Substitutions in a minibinder against a bacterial acyltransferase

The target is a bacterial acyltransferase.

Target sequence: MIFDKNVTIKENSIIYVKKNAKITFGQNSNTGHHTEISANNYIKIGNDVIMGAYTYVTDSNHGYKNKDLPIRKQNMEVGSVNIGNNIWIGRGVMILKDAIVGDNSVVAAGSIVTKDFENNKILGGIPAKVIKEIYE

Starting binder sequence: EDELKDISLRIKFNNDDDKKNSLIFEVIGSDYTSEQLQAVVKVIQKLFENNKHFKGYDVLIFLKDDDDDKIIKQLSYDELKKLLQ

Predicted structure:
């Protein structure tokens, strides 16, 4: 678990790191209140990231594909999350397993990010998609 | 690269208008070696060295069972450091 310089995490936020998992926070990054980050393998948060209140980040899903078992008895599916540098993550955003948010991007409030996105995007929606290019 | 050998860690960041700010470290495992507890101390030390605005926060450590949410033991930061001396 690595918190770099000038990382601010606001009240009622929770950070979970499973044994042998890793979280990194880059310099000058912060969260809003009631943020939850749950690492079961690897979550990277880059430099100069602003996370709004009530954001949720996880690198894992519950397994569900074995129809011979109740879901509660199926194995977790674990991947990673990569949040780049210079990013504004809006209030109530969820960033889920295997998502990549490229540098210099904005994630609109209330969005759910499940895919890889390149740099310089405004992302939004459920599931999130590219709304706009920032630097035209 | 910090390694939390055979334990999981949950950090809760509390702020209360009527109470002092606190950091709660929930150490989740089955047995707690001095090596594992020393690793928790190093995480706390690194957090404060890199982020001086957490100075003055109360620090509480809860040792919890892997399989349920039961608290086995509660320690202050000073108590944890004394155990490792």
């Amino acid at each position: 678990m690595i918190f770099d310089k000038n990382v601010t995490i606001k009240e009622n936020s929770i950070i979970y790191v499973k044994k042998n998992a890793k979280i990194t926070f880059g310099q000058n990054s912060n969260t809003g209140h009631h943020t939850e980050i749950s690492a079961n393998n690897y979550i990277k948060i880059g430099n100069d990231v602003i996370m709004g209140a009530y954001t949720y980040v996880t690198d894992s899903n519950h397994g569900y594909k074995n129809k011979d078992l109740p879901i509660r008895k199926q194995n977790m599916e674990v991947g990673s999350v990569n949040i780049g540098n210079n990013i504004w993550i809006g209030r109530g955003v969820m960033i889920l397993k295997d998502a990549i948010v490229g540098d210099n991007s904005v994630v609109a409030a209330g969005s759910i990010v499940t895919k890889d996105f390149e740099n310089n995007k405004i992302l939004g929606g459920i599931p999130a998609k590219v709304i706009k290019e920032i630097y035209e | 690269e910090d390694e939390l050998k055979d334990i999981s860690l949950r950090i809760k960041f509390n702020n209360d208008d009527d109470k002092k700010n606190s950091l709660i470290f929930e150490v989740i495992g089955s047995d707690y070696t001095s090596e594992q507890l020393q690793a928790v101390v190093k995480v706390i030390q690194k957090l404060f060295e890199n982020n001086k605005h957490f100075k003055g926060y109360d620090v509480l450590i809860f040792l919890k069972d892997d399989d349920d949410d039961k608290i086995i033991k509660q320690l202050s930061y000073d108590e944890l450091k004394k155990l490792l001396q």

All structures and binding effects here are model predictions, and experiments might show something different.

Q: In the first trial, what does F13Y do? The binder's F13 sits in its first strand, nestled against target F3, I9 and I15, with backbone hydrogen bonds to target N12 and S13.

A: The substitution is predicted to be deleterious, so the starting design remains the parent, the best design so far on which each trial builds. Tyrosine leaves the hydrophobic cluster for target K10 and E11 and loses the backbone bond to N12. Its hydroxyl is probably hard to bury among nonpolar side chains.

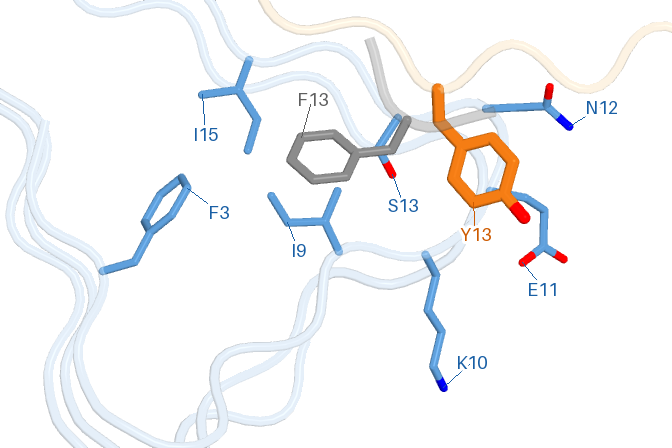
F13Y near target F3, I9 and I15, with the old side chain in gray, the new one in orange and target residues in blue. Only one of the repeated predictions is pictured each time, with dashes for its possible hydrogen bonds; the description keeps to bonds found in a majority of the models.

Q: What about R10P, in the same strand? Binder R10 lies across target I14 and Y16.

A: The predicted effect is strongly negative, and proline is dropped. The variant has no reliable placement on the target. The neighboring binder residues L9 and I11 pair with the backbone of target V17 and I15, and proline, with its constrained ring and missing amide hydrogen, likely disrupts this strand pairing.

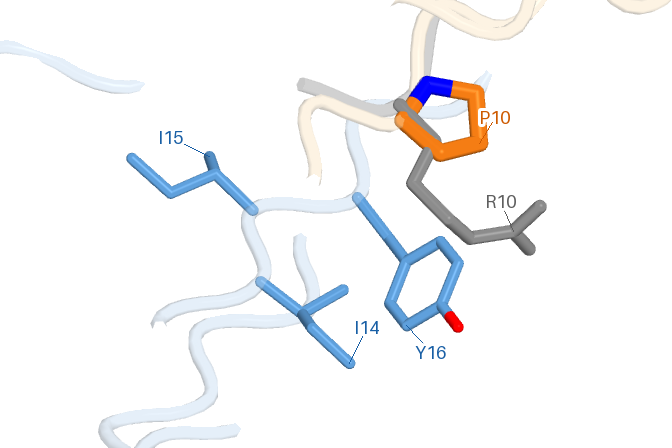
R10P beside target I14, I15 and Y16.

Q: How does S8K fare? Binder S8 rests against target Y16 and K18 and hydrogen-bonds to the backbone of K19.

A: Lysine is predicted to be strongly deleterious, and the parent keeps serine. Again the model cannot settle on a bound arrangement. A long side chain may fit poorly here, and its positive charge would sit close to two target lysines.

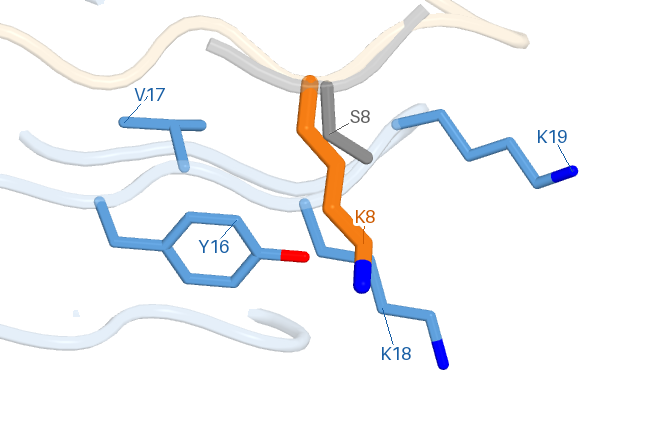
S8K, laid onto the parent's pose, with target Y16, V17, K18 and K19.

Q: What happens when L47M and F54L come together? Binder L47, in the first helix, contacts target F3, while F54, in the following loop, only grazes target V7 and I9.

A: The pair is predicted to be neutral and is not kept. M47 still meets F3, L54 makes no lasting target contact, and binder L9 picks up target M1. Methionine seems able to stand in for leucine, though opposing effects of the two substitutions cannot be excluded.

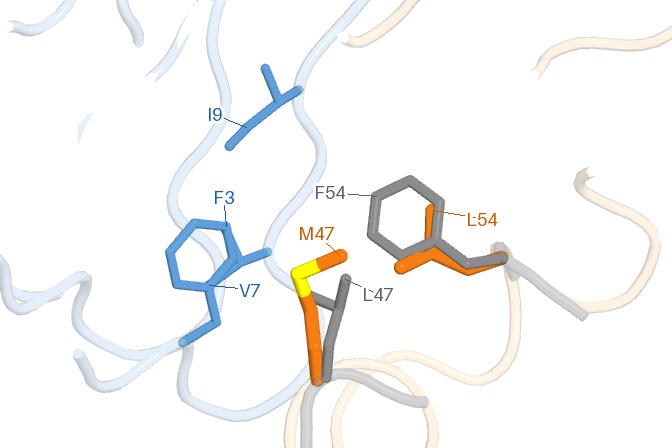
L47M and F54L with target F3, V7 and I9.

Q: Does D2E matter? Binder D2, in the N-terminal loop, has no consistent contact with the target.

A: The prediction is essentially unchanged, and D2 stays. Glutamate just brushes target M1. Lengthening an acidic side chain probably offers little to this nonpolar neighbor.

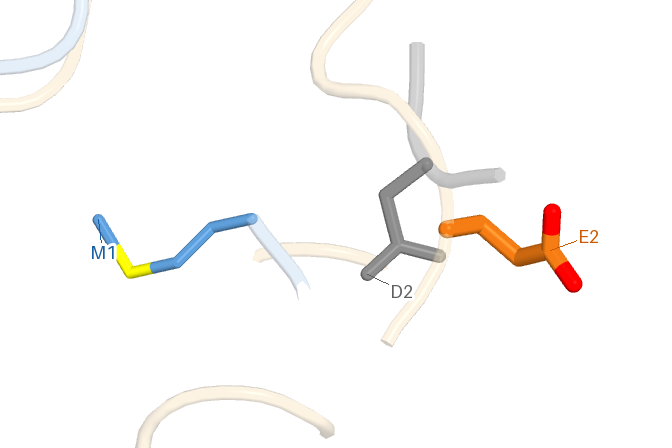
D2E near target M1.

Q: What do D6P and I11F do together? Binder D6 is a loop residue at the edge of target K19. I11, in the strand, touches target M1 and pairs with the backbone of I15.

A: Their predicted effect is strongly negative, and both are discarded. No dependable binding pose emerges. Proline could distort the approach to the strand, or phenylalanine could crowd the interface, but this trial cannot separate the two.

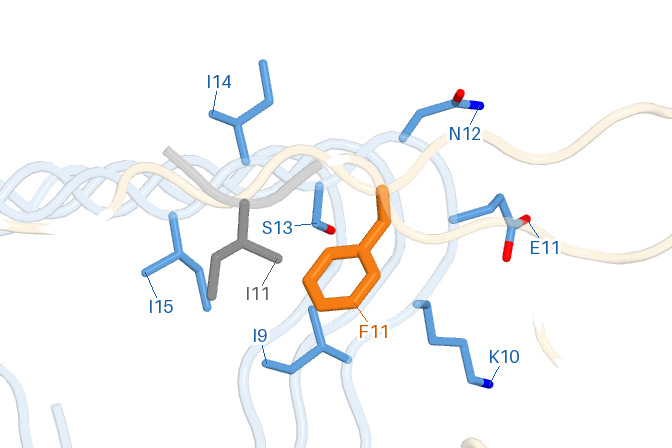
I11F, laid onto the parent's pose, with target residues I9 through I15.

Q: And D2L with N51V? Binder D2 makes no stable target contact. N51, in the loop after the first helix, leans on target V7 and hydrogen-bonds to the backbone of D4, N6 and V7.

A: This combination is predicted to be beneficial and becomes the parent. L2 forms a backbone hydrogen bond with target M1, while V51 trades polar bonds for nonpolar contact with target F3, V7 and I9. The binder's N-terminus also engages more widely: E1 reaches target I2 and K22, and L4 bonds backbone to backbone with target N20. Either a better seated terminus or the new hydrophobic packing could account for the gain.

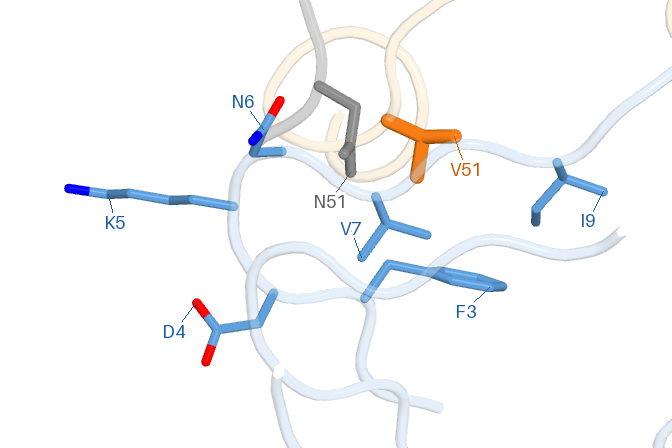
N51V among target F3, D4, K5, N6, V7 and I9.

Q: What does N15K change? Binder N15, just past the strand, lies against target E11, and its backbone hydrogen-bonds to target N12.

A: The predicted effect is positive, and K15 joins the parent. Lysine makes the same contacts as asparagine, so they do not explain the gain. General attraction to the negative charge of E11 is plausible, although no salt bridge appears.

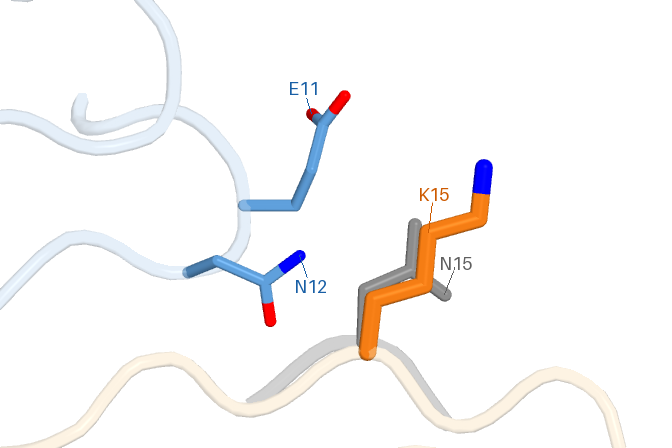
N15K beside target E11 and N12.

Q: How do S8D and K46M perform as a pair? Binder S8 contacts target Y16, K18 and the K19 backbone, whereas K46, in the first helix, has no persistent partner on the target.

A: Together they are predicted to be neutral, so the parent stands. D8 keeps the serine's contacts and adds a hydrogen bond to target Y16 and a salt bridge to K18. M46 settles against target M1, I2 and F3. With new contacts but no net gain, either both substitutions matter little or one offsets the other.

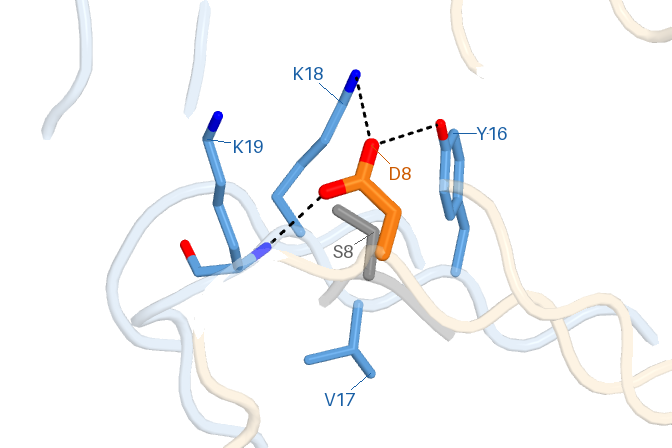
S8D with target Y16, V17, K18 and K19.

Q: What is the effect of I7W? Binder I7, just before the strand, makes only glancing contact with target K18 and K19.

A: Tryptophan is predicted to be deleterious and is left behind. W7 gains a backbone hydrogen bond with target K19, but packing is lost between binder S8 and target Y16, binder K12 and target I14, and binder N50 and target F3. The bulky ring may shift the binder enough to loosen these contacts.

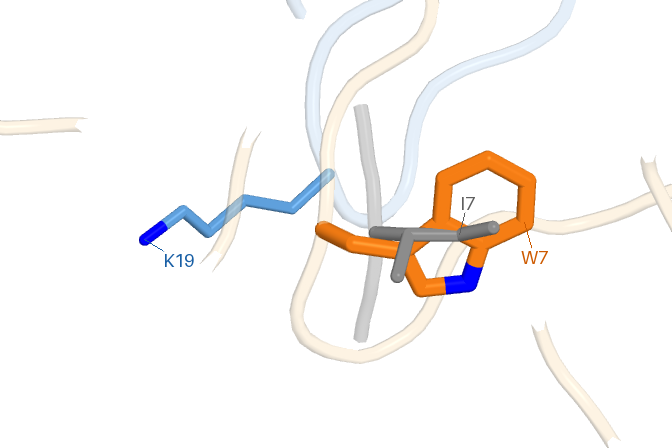
I7W next to target K19.

Q: What happens with V51N, which restores the starting residue? Binder V51 sits against target F3, V7 and I9.

A: The reversal comes out neutral in the prediction, and the parent retains valine. N51 hydrogen-bonds to the backbone of target V7, while binder N50 and K52 lose their backbone bonds to that residue. Since valine can go at no clear cost, D2L probably supplied much of the earlier gain from D2L with N51V.

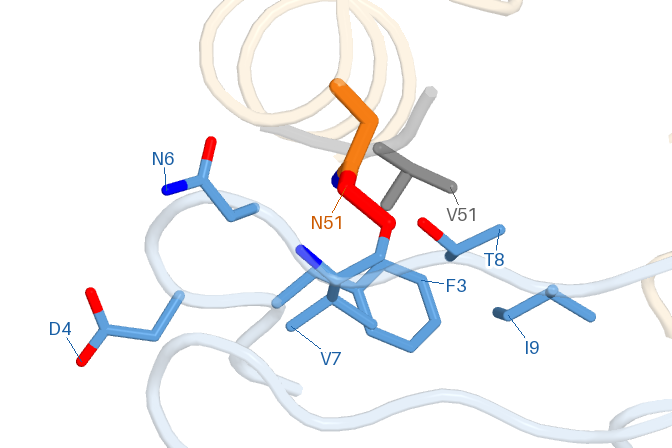
V51N with target F3, D4, N6, V7, T8 and I9.

Q: Does E1A make a difference? Binder E1 touches target I2 and forms a salt bridge with target K22.

A: It is predicted to be neutral, and E1 stays. Alanine still meets I2, but the salt bridge is gone, as is the contact between binder V43 and target M1. An ion pair at a chain end, likely mobile and exposed to water, may be worth little.

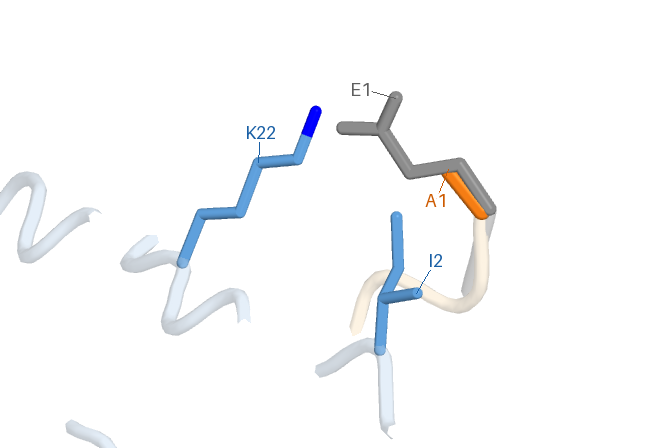
E1A near target I2 and K22.

Q: How does V43Y fare? Binder V43, in the first helix, rests on target M1.

A: Here the predicted effect is negative, so valine is retained. Despite its size, tyrosine hardly reaches M1. A compact side chain probably fits this spot better than a large ring.

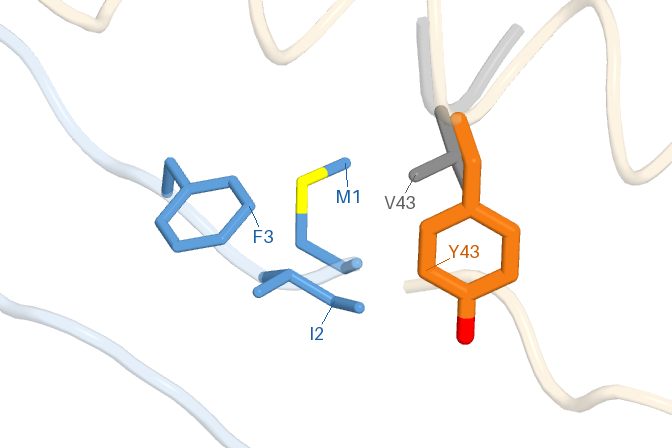
V43Y with target M1, I2 and F3.

Q: What does K46M do on its own? In the parent, binder K46 still has no steady hold on the target.

A: The substitution is predicted to be beneficial, and M46 enters the parent. Methionine lies against target M1, I2 and F3, although binder I11 loses contact with M1. Its flexible, nonpolar side chain likely covers this hydrophobic stretch better than a charged lysine can. Because K46M with S8D was neutral on the same parent, S8D appears to have cancelled the benefit.

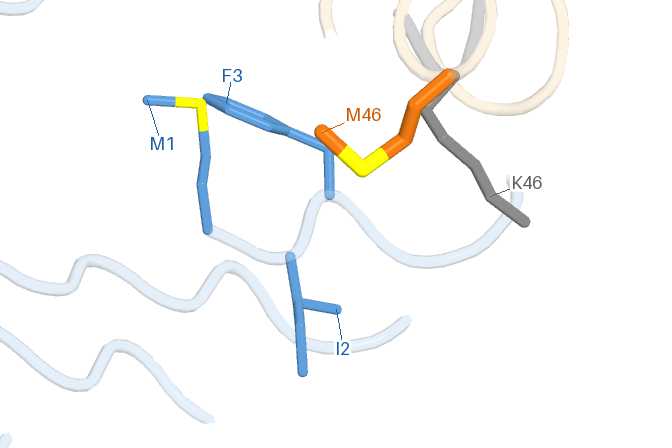
K46M beside target M1, I2 and F3.

Q: What about S8D combined with N14V? Binder S8 has its usual contacts with target Y16, K18 and K19, and N14, at the end of the strand, only skims target N12.

A: The pair is predicted to be deleterious, and neither is adopted. D8 again forms a salt bridge with K18, while V14 remains marginal to N12. N14V may contribute, but the result agrees with the earlier sign that aspartate carries a cost, which its contacts do not explain. With lysine also disfavored, position 8 may simply suit a small, uncharged residue.

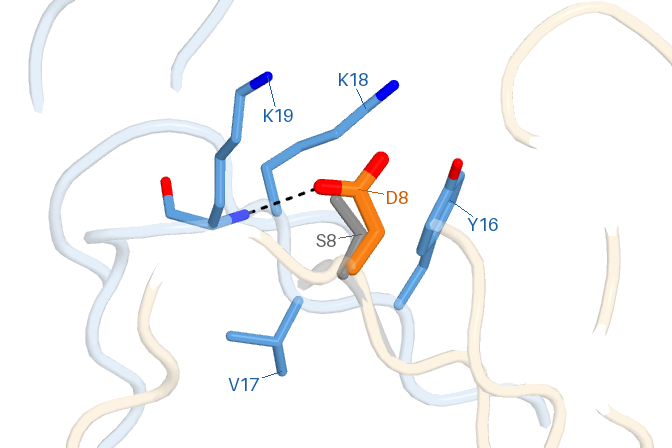
S8D alongside target Y16, V17, K18 and K19.

Q: Does E3Q alter anything? Binder E3, in the N-terminal loop, has only a faint contact with target M1.

A: The predicted effect is negligible, and the parent is unchanged. Glutamine makes no sustained target contact, suggesting that the charge here matters little to the interface.

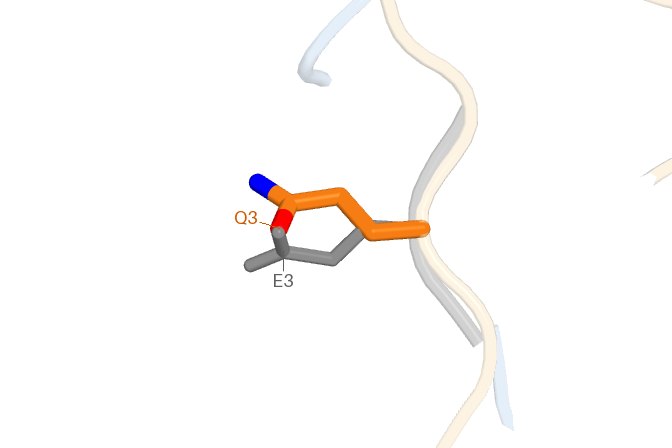
E3Q, with no target residue close enough to be drawn.

Q: What does K52F do? Binder K52, in the loop after the first helix, rests against and hydrogen-bonds to target N6, and shares a backbone bond with target V7.

A: Phenylalanine is predicted to be deleterious, so lysine stays. F52 holds none of these contacts. Its ring cannot replace a side-chain hydrogen bond and probably pulls the loop away from this polar part of the target.

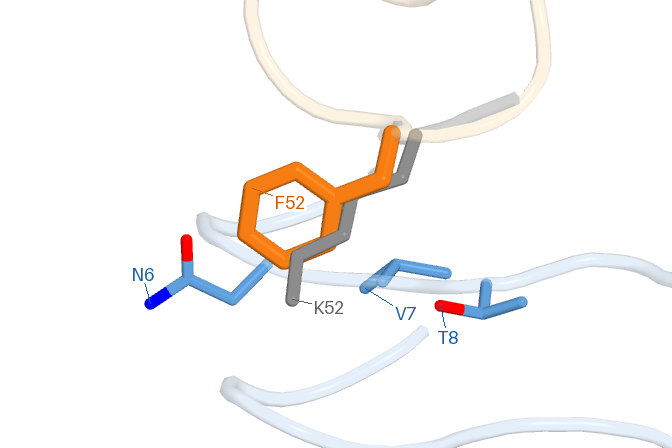
K52F near target N6, V7 and T8.

The best design overall carries D2L, N15K, K46M and N51V. It has a confidently modelled interface and is predicted to bind far better than the starting design.

Final binder sequence: ELELKDISLRIKFNKDDDKKNSLIFEVIGSDYTSEQLQAVVKVIQMLFENVKHFKGYDVLIFLKDDDDDKIIKQLSYDELKKLLQ

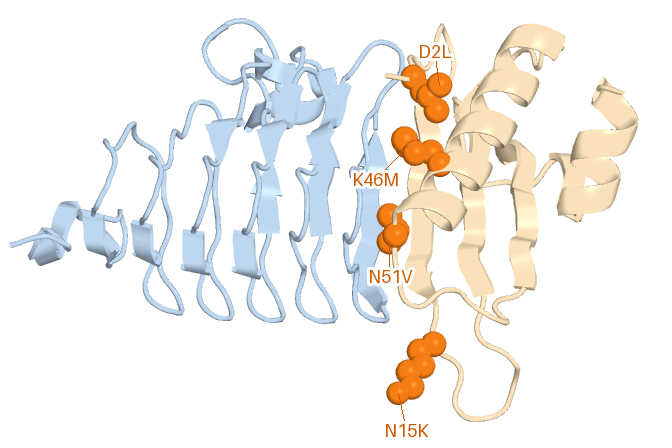
The final complex, with the target in pale blue, the binder in pale orange and side chains that differ from the start as orange spheres.

For this target, the predictions favor a binder strand, spanning positions 8 to 13, that pairs with the target backbone from N12 to K19. Within it they favor small, uncharged serine at 8, arginine over proline at 10, and phenylalanine at 13 against target I9 and I15. Just beyond it, lysine is preferred at 15, near target E11.

They also favor nonpolar cover for target M1, I2 and F3, supplied by compact valine at binder position 43, methionine at 46 and leucine or perhaps methionine at 47. Leucine at 2 seems to help seat the binder's N-terminus. Binder residues 50 to 52 follow the target loop around N6 and V7, where position 51 accepts valine or asparagine and 52 does better with hydrogen-bonding lysine.

The predictions argue against proline in the strand, lysine and probably aspartate at 8, tyrosine at 13, and large aromatic rings at 7, 43 and 52. They give little reward for the salt bridges seen at binder positions 1 and 8, and favor preserving the strand pairing while covering the target's hydrophobic N-terminal residues.